Mutating an antibody against a Draconibacterium LytTR domain

A glutamate ends the target's sequence, placing a negative charge just beyond a helix rich in greasy side chains. The target is an HTH LytTR-type domain-containing protein from Draconibacterium, possibly just one domain of it, and the binder is an antibody Fv. All structures and binding outcomes here are computed, and none has been measured.

Target: MQRIIITTARYSELVNTQTIVYCKAEGSYTRLVLENNKQILISRNLSWLENFIESSLFIRPHRSFLVNLGYINRVFVNEGKIGLTKGVDIPVSRYKSKQVLEALHKFCLE

Starting antibody: VH: QVQLQQSGAELARPGASVKLSCKATGYTFTSGSMQWVKQRPGQGMEWIGAIHTKDGDTRYTQKFKGKATLTADKSSSTAFMQLRSLASEDSAVYYCARREGSIFDRGMVYWGQGTTLTVSS VL: QAVVTQESALTTSPGETVTLTCRSSTGAVTMANHANWVQEKPDHLFTGLIGGTSNRFPGVPARFSGSLIGDKAALTITGAQTEDEAIYFCALRLQLDRVFGGGTKLTVL

Computed backbone of the complex, before any changes:
Amino acid sequence: MQRIIITTARYSELVNTQTIVYCKAEGSYTRLVLENNKQILISRNLSWLENFIESSLFIRPHRSFLVNLGYINRVFVNEGKIGLTKGVDIPVSRYKSKQVLEALHKFCLE
Amino acid sequence: QVQLQQSGAELARPGASVKLSCKATGYTFTSGSMQWVKQRPGQGMEWIGAIHTKDGDTRYTQKFKGKATLTADKSSSTAFMQLRSLASEDSAVYYCARREGSIFDRGMVYWGQGTTLTVSS
Amino acid sequence: QAVVTQESALTTSPGETVTLTCRSSTGAVTMANHANWVQEKPDHLFTGLIGGTSNRFPGVPARFSGSLIGDKAALTITGAQTEDEAIYFCALRLQLDRVFGGGTKLTVL
Repeated sequence: MQRIIITTARYSELVNTQTIVYCKAEGSYTRLVLENNKQILISRNLSWLENFIESSLFIRPHRSFLVNLGYINRVFVNEGKIGLTKGVDIPVSRYKSKQVLEALHKFCLE
Repeated sequence: QVQLQQSGAELARPGASVKLSCKATGYTFTSGSMQWVKQRPGQGMEWIGAIHTKDGDTRYTQKFKGKATLTADKSSSTAFMQLRSLASEDSAVYYCARREGSIFDRGMVYWGQGTTLTVSS
Repeated sequence: QAVVTQESALTTSPGETVTLTCRSSTGAVTMANHANWVQEKPDHLFTGLIGGTSNRFPGVPARFSGSLIGDKAALTITGAQTEDEAIYFCALRLQLDRVFGGGTKLTVL
């Protein structure tokens, strides 16, 4: 189980990466959305966070989103998006579709 | 409708190898993965690994890497597990199991009847 | 090594509601662990009940439901029947592997 230290403007917090559902780019900031709907805003961009986590359990389906594979429960092949638990939809760029499907295939072997 | 028919009981000597089979009927064999599980009396259940039957991709838990090899034959709709270098701790009932539903509703729903392997000196 | 823990045994009566739980040594169980509940009846007869934490498989009676309660996965049987007497296993996806609990023996008297 991977735990990481996430530093905000006001404090540092220990976060279990398994609880991160997705991350969204918001300008120069990144918003982490957790399983319990808690949100953490950091003053780092999404690319920095992707490299900081450095886990094959996370994918980048779109320039603005980093997603935990474990929370994907639907793929909308004709609409270019993936559905997460609790009904959140994430766009998949055309250039990422094959990579997303390949990652899901490997992840879902069990 | 879905049925998983496993091969019959095996008796083997230490150091030998055995190949167990699991024939699937009642669904499209290549539509997902076949799971393999070990059960010893009083020891509970251990997930060995899985094979995606369309492309042959496999996943093994660390304990079974080097011990088990999973294969599939699409023409006969049969999955196989070979166990090598048999020892007494390999004596168990081995199940194949098939999940049902979408790739995200993962769970073993259809199970074979089990194959008993006895390893004795 | 990750351990998945279940109650070893529970007793209930026909018509009662019973809840079985499934805990992970690695931390709280989440929707990313895709809890799978499997029923074992006599003669080594295994049948899947629940996948993806809460999704009931086709043909499974509506009295079976799956959920997360606190840090655990849970199987609830609402209005237990005598034929529900069985051993119930949970299995959690931990990283890329599936890990089984020890099973709960449910007695219905």

H: and L: mark the antibody's heavy and light chains, and unprefixed residues belong to the target. Numbering is sequential along each chain. Each variant is compared with the parent, the best design so far.

1. Is H:Asp55Tyr + L:Asn33His predicted to weaken binding? H:Asp55 in CDR-H2 hydrogen-bonds to His105, and L:Asn33 in CDR-L1 to Gln18. Result: Yes, it is, and the parent stays. The variant finds no reliable placement on the target. Larger rings may disrupt bonds suited to short polar side chains, though either mutation could be responsible.

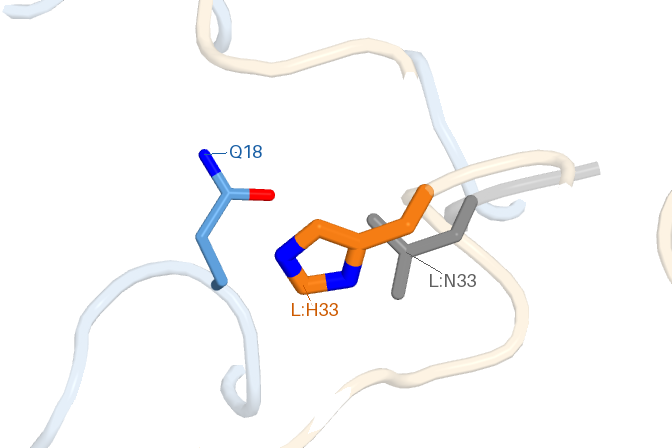
L:Asn33His beside Gln18, with the old side chain gray, the new one orange and the target blue. The close-ups each come from a single predicted structure, whose polar contacts are dashed; the discussion ignores those that don't recur across predictions.

2. Any binding benefit from H:Arg59Ser + H:Phe104Ile + L:Thr30Val + L:Asn33His? H:Arg59 rests on Leu109, while H:Phe104 in CDR-H3 lies against Ile72, Asn73, Arg74, Val75 and Leu104. L:Thr30 hydrogen-bonds to Tyr71, and L:Asn33 to Gln18. Result: None. It is a predicted liability and is dropped. The new contacts are uncertain, but valine lacks threonine's hydroxyl, and the smaller heavy-chain residues probably cover less surface.

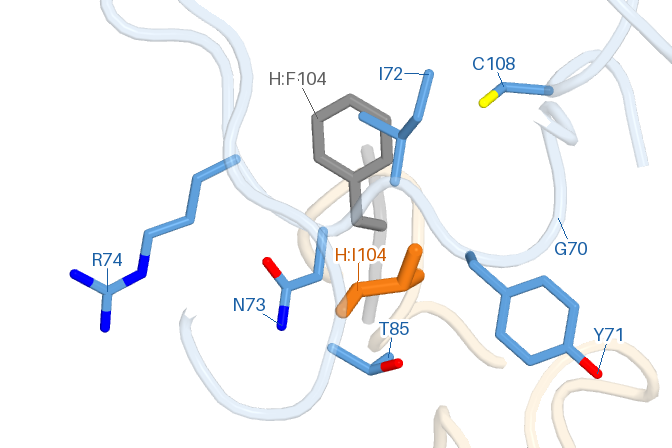
H:Phe104Ile, overlaid on the parent's pose, near Ile72, Asn73 and Arg74.

3. Is H:Arg106Pro + L:Asn33Tyr + L:Arg93Lys + L:Leu96Asp enhancing, neutral or detrimental for affinity? H:Arg106 grazes Phe107, Cys108 and Glu110, and L:Asn33 bonds to Gln18. In CDR-L3, L:Arg93 lies on Phe107 and forms a salt bridge with Glu110, while L:Leu96 touches Leu57 and Phe107. Result: Strongly detrimental, by prediction, so the parent stands. No convincing complex emerges. One plausible cost is the charged aspartate facing a hydrophobic patch.

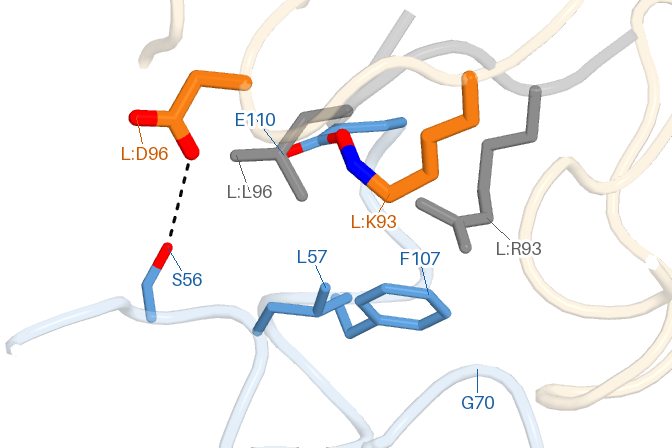
L:Arg93Lys and L:Leu96Asp with Leu57, Phe107 and Glu110.

4. Which way does H:Phe104Leu + L:Arg93Gln shift affinity? H:Phe104 covers Ile72 through Val75 and Leu104, and L:Arg93 pairs with Glu110. Result: Downward; predicted affinity drops sharply, and neither mutation is kept. The binding geometry is unresolved. Glutamine cannot form a salt bridge, and leucine lacks the ring's broad face, so both may contribute.

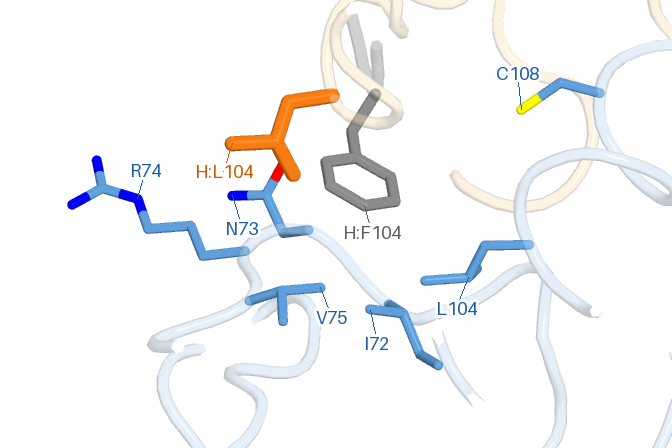
H:Phe104Leu against Ile72 through Val75 and Leu104.

5. Is H:Ser33Thr + H:Phe104His expected to weaken binding? H:Ser33 in CDR-H1 hydrogen-bonds to the backbone of Leu109, and H:Phe104 sits between Leu104 and the strand carrying Val75. Result: Yes, in the model, and the parent remains. No dependable pose appears. Histidine keeps a ring but may be too small and polar here; threonine's part cannot be separated.

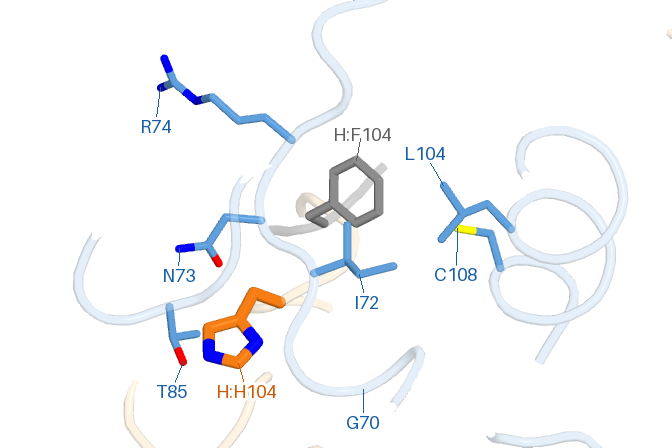
H:Phe104His near Ile72, Asn73, Arg74 and Leu104.

6. Does binding gain anything from H:Gln35Lys + H:Asp55Tyr? H:Gln35 bonds to the Leu109 backbone and touches Glu110, while H:Asp55 bonds to His105. Result: No, it is a computed setback and is discarded. The model cannot place this variant with confidence. Lysine near Glu110 looks attractive, but it may fit poorly, or losing the aspartate may outweigh any gain.

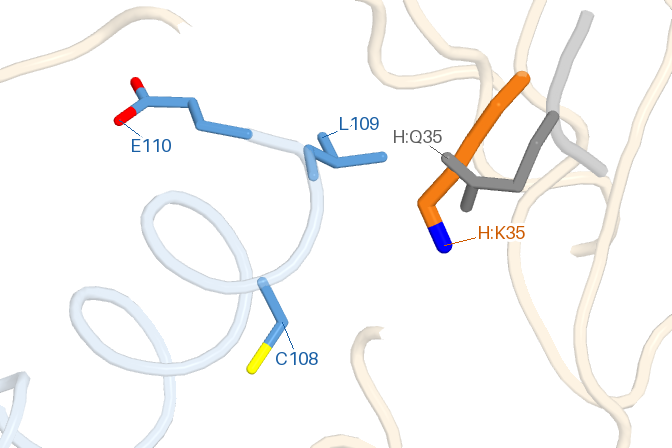
H:Gln35Lys with Cys108, Leu109 and Glu110.

7. How should H:Asp57Tyr + L:Met31Leu be classed: enhancing, neutral or detrimental? H:Asp57 in CDR-H2 hydrogen-bonds to His105 and touches Leu109, and L:Met31 lies against Glu35 and Tyr71. Result: Enhancing for predicted affinity, and this variant becomes the parent. H:Tyr57 gives up the hydrogen bond and packs against Lys106 and Leu109, while H:His52 gains a bond to the His105 backbone. L:Leu31 keeps methionine's contacts and adds Thr85. Better nonpolar packing at either position could explain the gain.

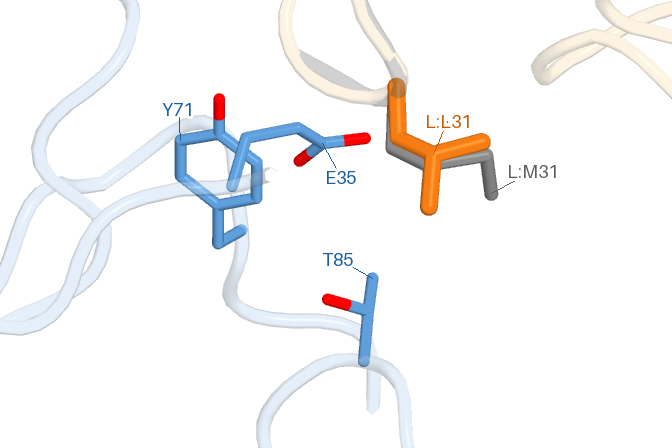
L:Met31Leu among Glu35, Tyr71 and Thr85.

8. In which direction does H:Ser33Pro + H:Val109Ala + L:Leu94Ile + L:Asp97Gly move affinity? H:Ser33 touches Leu109 and bonds to its backbone; the other residues, in the CDR3 loops, make no lasting target contact. Result: Upward; affinity likely rises, and all four mutations carry forward. H:Pro33 still packs on Leu109 without the bond, H:Ala109 stays clear, L:Ile94 brushes Met1 and L:Gly97 brushes Glu110. H:Arg106 gains contact with Phe107, and the L:Thr26 backbone bonds to Asn16. However, H:His52 loses its new bond, and L:His34 its packing on Gly70 and Phe107. These trades offer no clear explanation, though removing an acid near Glu110 may ease repulsion.

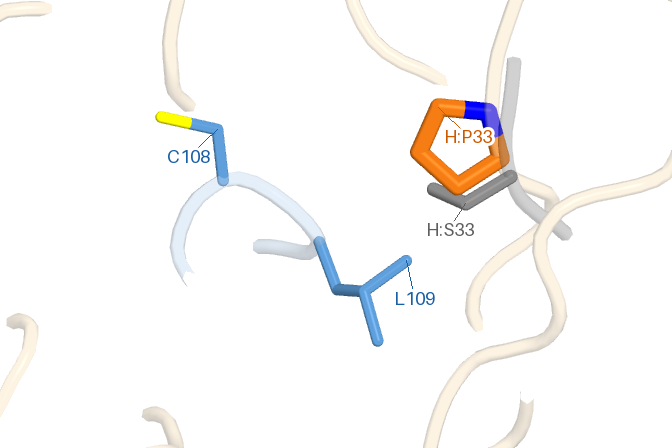
H:Ser33Pro beside Cys108 and Leu109.

9. Does H:Phe104Thr + L:Ala32Asp weaken predicted binding? H:Phe104 spans Ile72 through Val75 and Leu104, and L:Ala32 nestles against Gly70 and Tyr71. Result: Yes, greatly, and the parent is retained. The variant has no trustworthy bound arrangement. Threonine probably leaves a gap, while aspartate may bury a charge where only a methyl group sat.

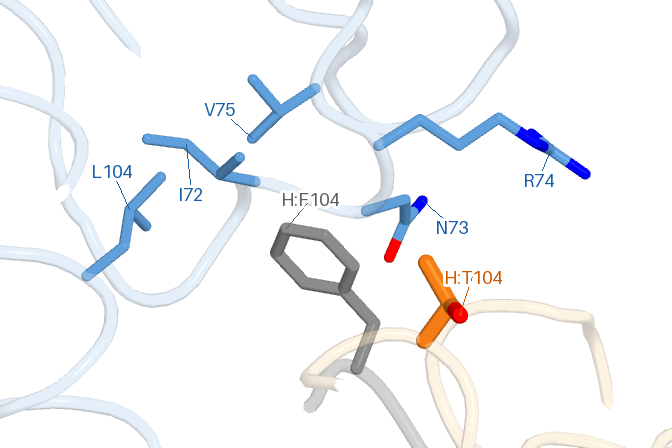
H:Phe104Thr facing Ile72 through Val75 and Leu104.

10. Any benefit from H:Pro33Phe + H:Asp55Ser + H:Arg59His + H:Arg106Asn? H:Pro33 touches Leu109, and H:Asp55 bonds to His105. In this parent, H:Arg59 bonds to the backbones of Lys106 and Phe107 and touches Leu109, while H:Arg106 contacts Phe107 and Cys108 and pairs with Glu110. Result: None. It is a severe predicted liability and is set aside. Its contacts cannot be assigned. Shorter replacements for both arginines probably miss their partners, and phenylalanine may crowd Leu109.

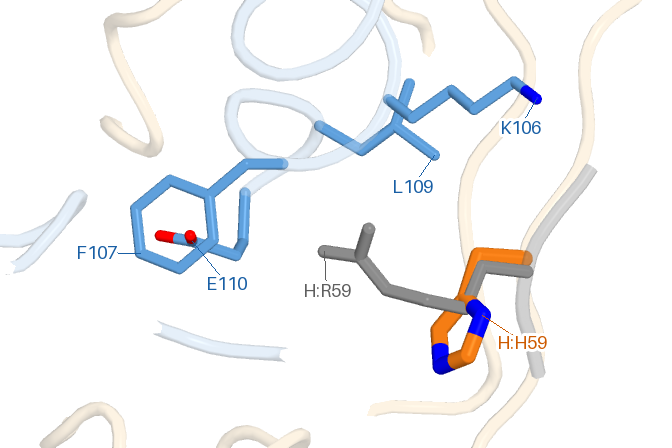
H:Arg59His, superimposed on the parent's pose, with Lys106, Phe107, Leu109 and Glu110.

11. Is the effect of H:Gln35Phe + H:Arg59Leu + L:Gln95Tyr enhancing, neutral or detrimental? H:Gln35 touches Glu110, H:Arg59 bonds to the helix backbone at Lys106 and Phe107, and L:Gln95 touches Met1. Result: Markedly detrimental to modelled affinity, so nothing carries forward. No clear docking is found. Leucine's side chain cannot donate hydrogen bonds, and the added rings may be too bulky.

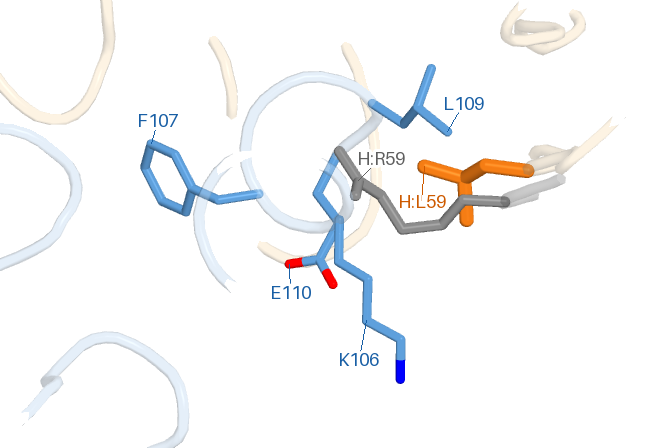
H:Arg59Leu near Lys106, Phe107, Leu109 and Glu110.

12. Where does H:Arg59Asn + L:Gly97Leu + L:Arg98His take affinity? H:Arg59 bonds to the Lys106 and Phe107 backbones, L:Gly97 skims Glu110, and L:Arg98 forms a salt bridge with it. Result: Downward; affinity likely falls steeply, and the parent holds. The complex is too uncertain to inspect. Losing two long, positive side chains near the target's acidic end is a plausible cause.

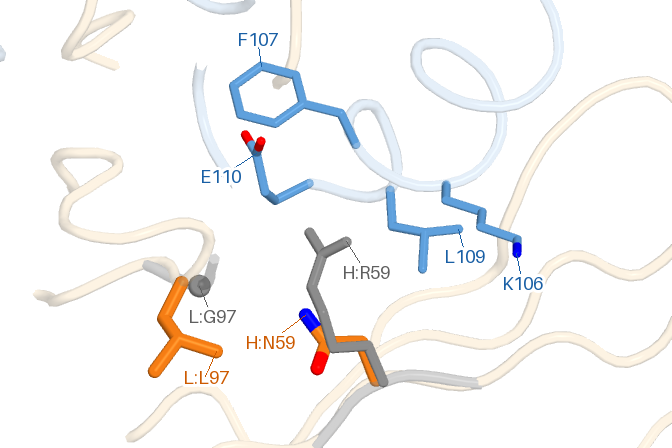
H:Arg59Asn and L:Gly97Leu, laid over the parent's pose, with Lys106, Phe107, Leu109 and Glu110.

13. Would H:Arg59Tyr + L:Thr30Lys + L:Leu31Met weaken binding? H:Arg59 bonds to the helix backbone and rests on Leu109. L:Thr30 and L:Leu31 both touch Glu35; the threonine bonds to Tyr71 and the leucine packs against it. Result: Yes, substantially, according to the prediction, and the variant is dropped. It settles into no credible pose. Methionine was accommodated in the starting design, so suspicion falls more on the lost arginine and threonine bonds.

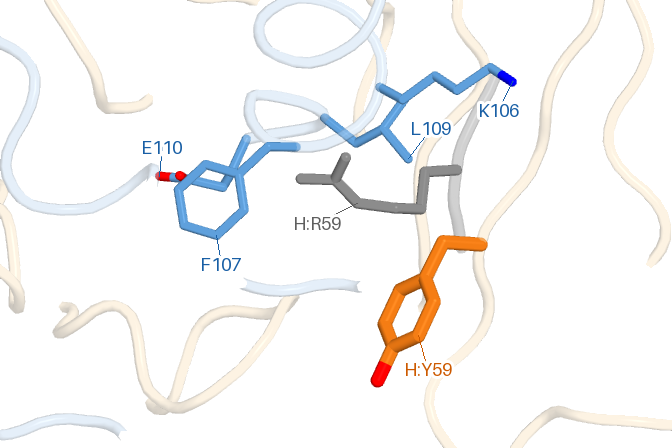
H:Arg59Tyr alongside Lys106, Phe107, Leu109 and Glu110.

14. Is there a binding benefit from L:Leu31Tyr + L:Ala32Ile? L:Leu31 lies on Glu35 and Tyr71, and L:Ala32 on Gly70 and Tyr71. Result: None. It carries a large predicted penalty, and the parent stays. L:Ile32 keeps alanine's contacts, but L:Tyr31 makes no consistent contact. The bonds from L:Thr30 to Tyr71, L:Thr26 to Asn16 and H:Arg59 to Phe107 disappear. H:Arg59 and L:Arg93 gain salt bridges with Glu110, and L:Arg93 bonds to the Phe107 backbone, evidently without compensating. The extra bulk probably unseats CDR-L1.

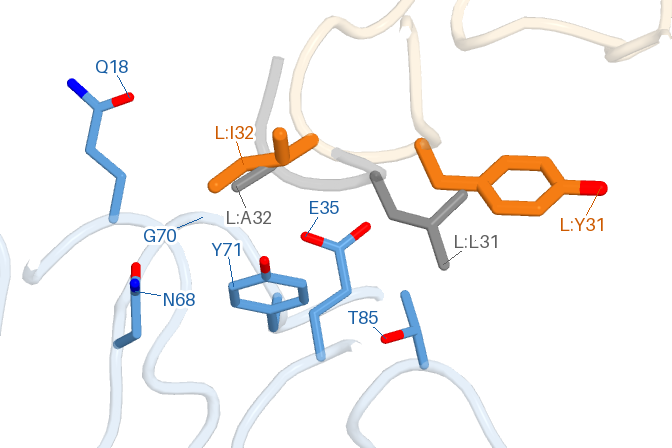
L:Leu31Tyr and L:Ala32Ile near Glu35, Gly70, Tyr71 and Thr85.

15. Does H:Glu100Pro + H:Ser102Gly + L:Gln95Gly count as enhancing, neutral or detrimental? The two CDR-H3 residues have no stable target contact, and L:Gln95 touches Met1. Result: Enhancing for computed affinity, and the variant replaces the parent. H:Pro100 and H:Gly102 remain out of contact, and L:Gly95 just grazes Leu57. H:Ile103 now packs on Cys108, and L:His34 on Gly70. H:Arg106 leaves Phe107 and Cys108 and bonds to the Ile72 backbone, while H:Arg59 loses its bond to Phe107. Proline and glycine may reshape the loops so that neighbouring residues fit better.

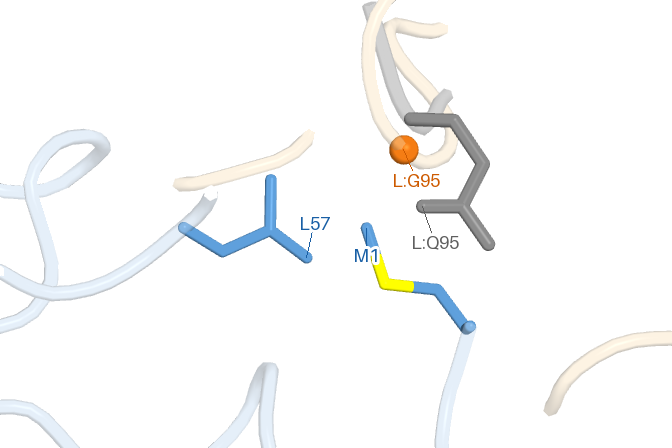
L:Gln95Gly with Met1 and Leu57.

The best design combines the mutations of variants 7, 8 and 15. It has a confidently modelled interface and is predicted to bind far better than the starting antibody.

Final antibody: VH: QVQLQQSGAELARPGASVKLSCKATGYTFTSGPMQWVKQRPGQGMEWIGAIHTKDGYTRYTQKFKGKATLTADKSSSTAFMQLRSLASEDSAVYYCARRPGGIFDRGMAYWGQGTTLTVSS VL: QAVVTQESALTTSPGETVTLTCRSSTGAVTLANHANWVQEKPDHLFTGLIGGTSNRFPGVPARFSGSLIGDKAALTITGAQTEDEAIYFCALRIGLGRVFGGGTKLTVL

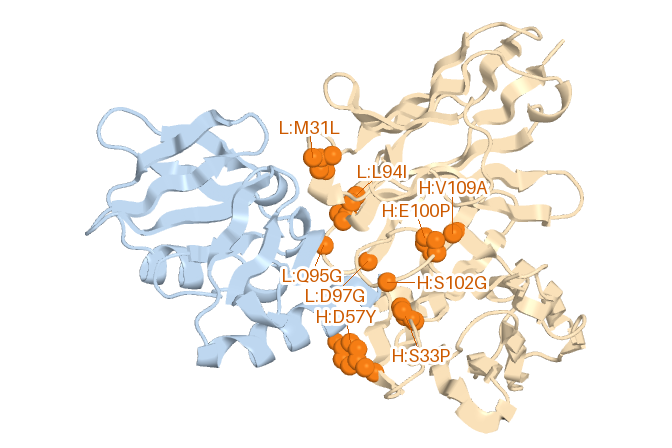
The final complex, with the target pale blue, the antibody pale orange and side chains that differ from the start as orange spheres.

What does this target want? Mutations always came in groups, so preferences at single positions are inferences. The predictions favor phenylalanine at H:104, against Ile72 through Val75 and Leu104, and arginines at H:59, L:93 and L:98 around Glu110 and the nearby backbone, with another at H:106 reaching Ile72 and Asn73. Along the last helix, they favor proline at H:33 and tyrosine at H:57 against Leu109, with H:His52 and H:Asp55 bonding to His105.

In the light chain, they favor modest side chains around Tyr71 (L:Thr30, L:Leu31 and L:Ala32), L:Asn33 for Gln18, and a hydrophobic L:Leu96 against Leu57. Proline or glycine at CDR3 positions with little contact may also help. They argue against shrinking H:Phe104, replacing the interface arginines, adding bulk to CDR-L1, or placing acids against nonpolar patches.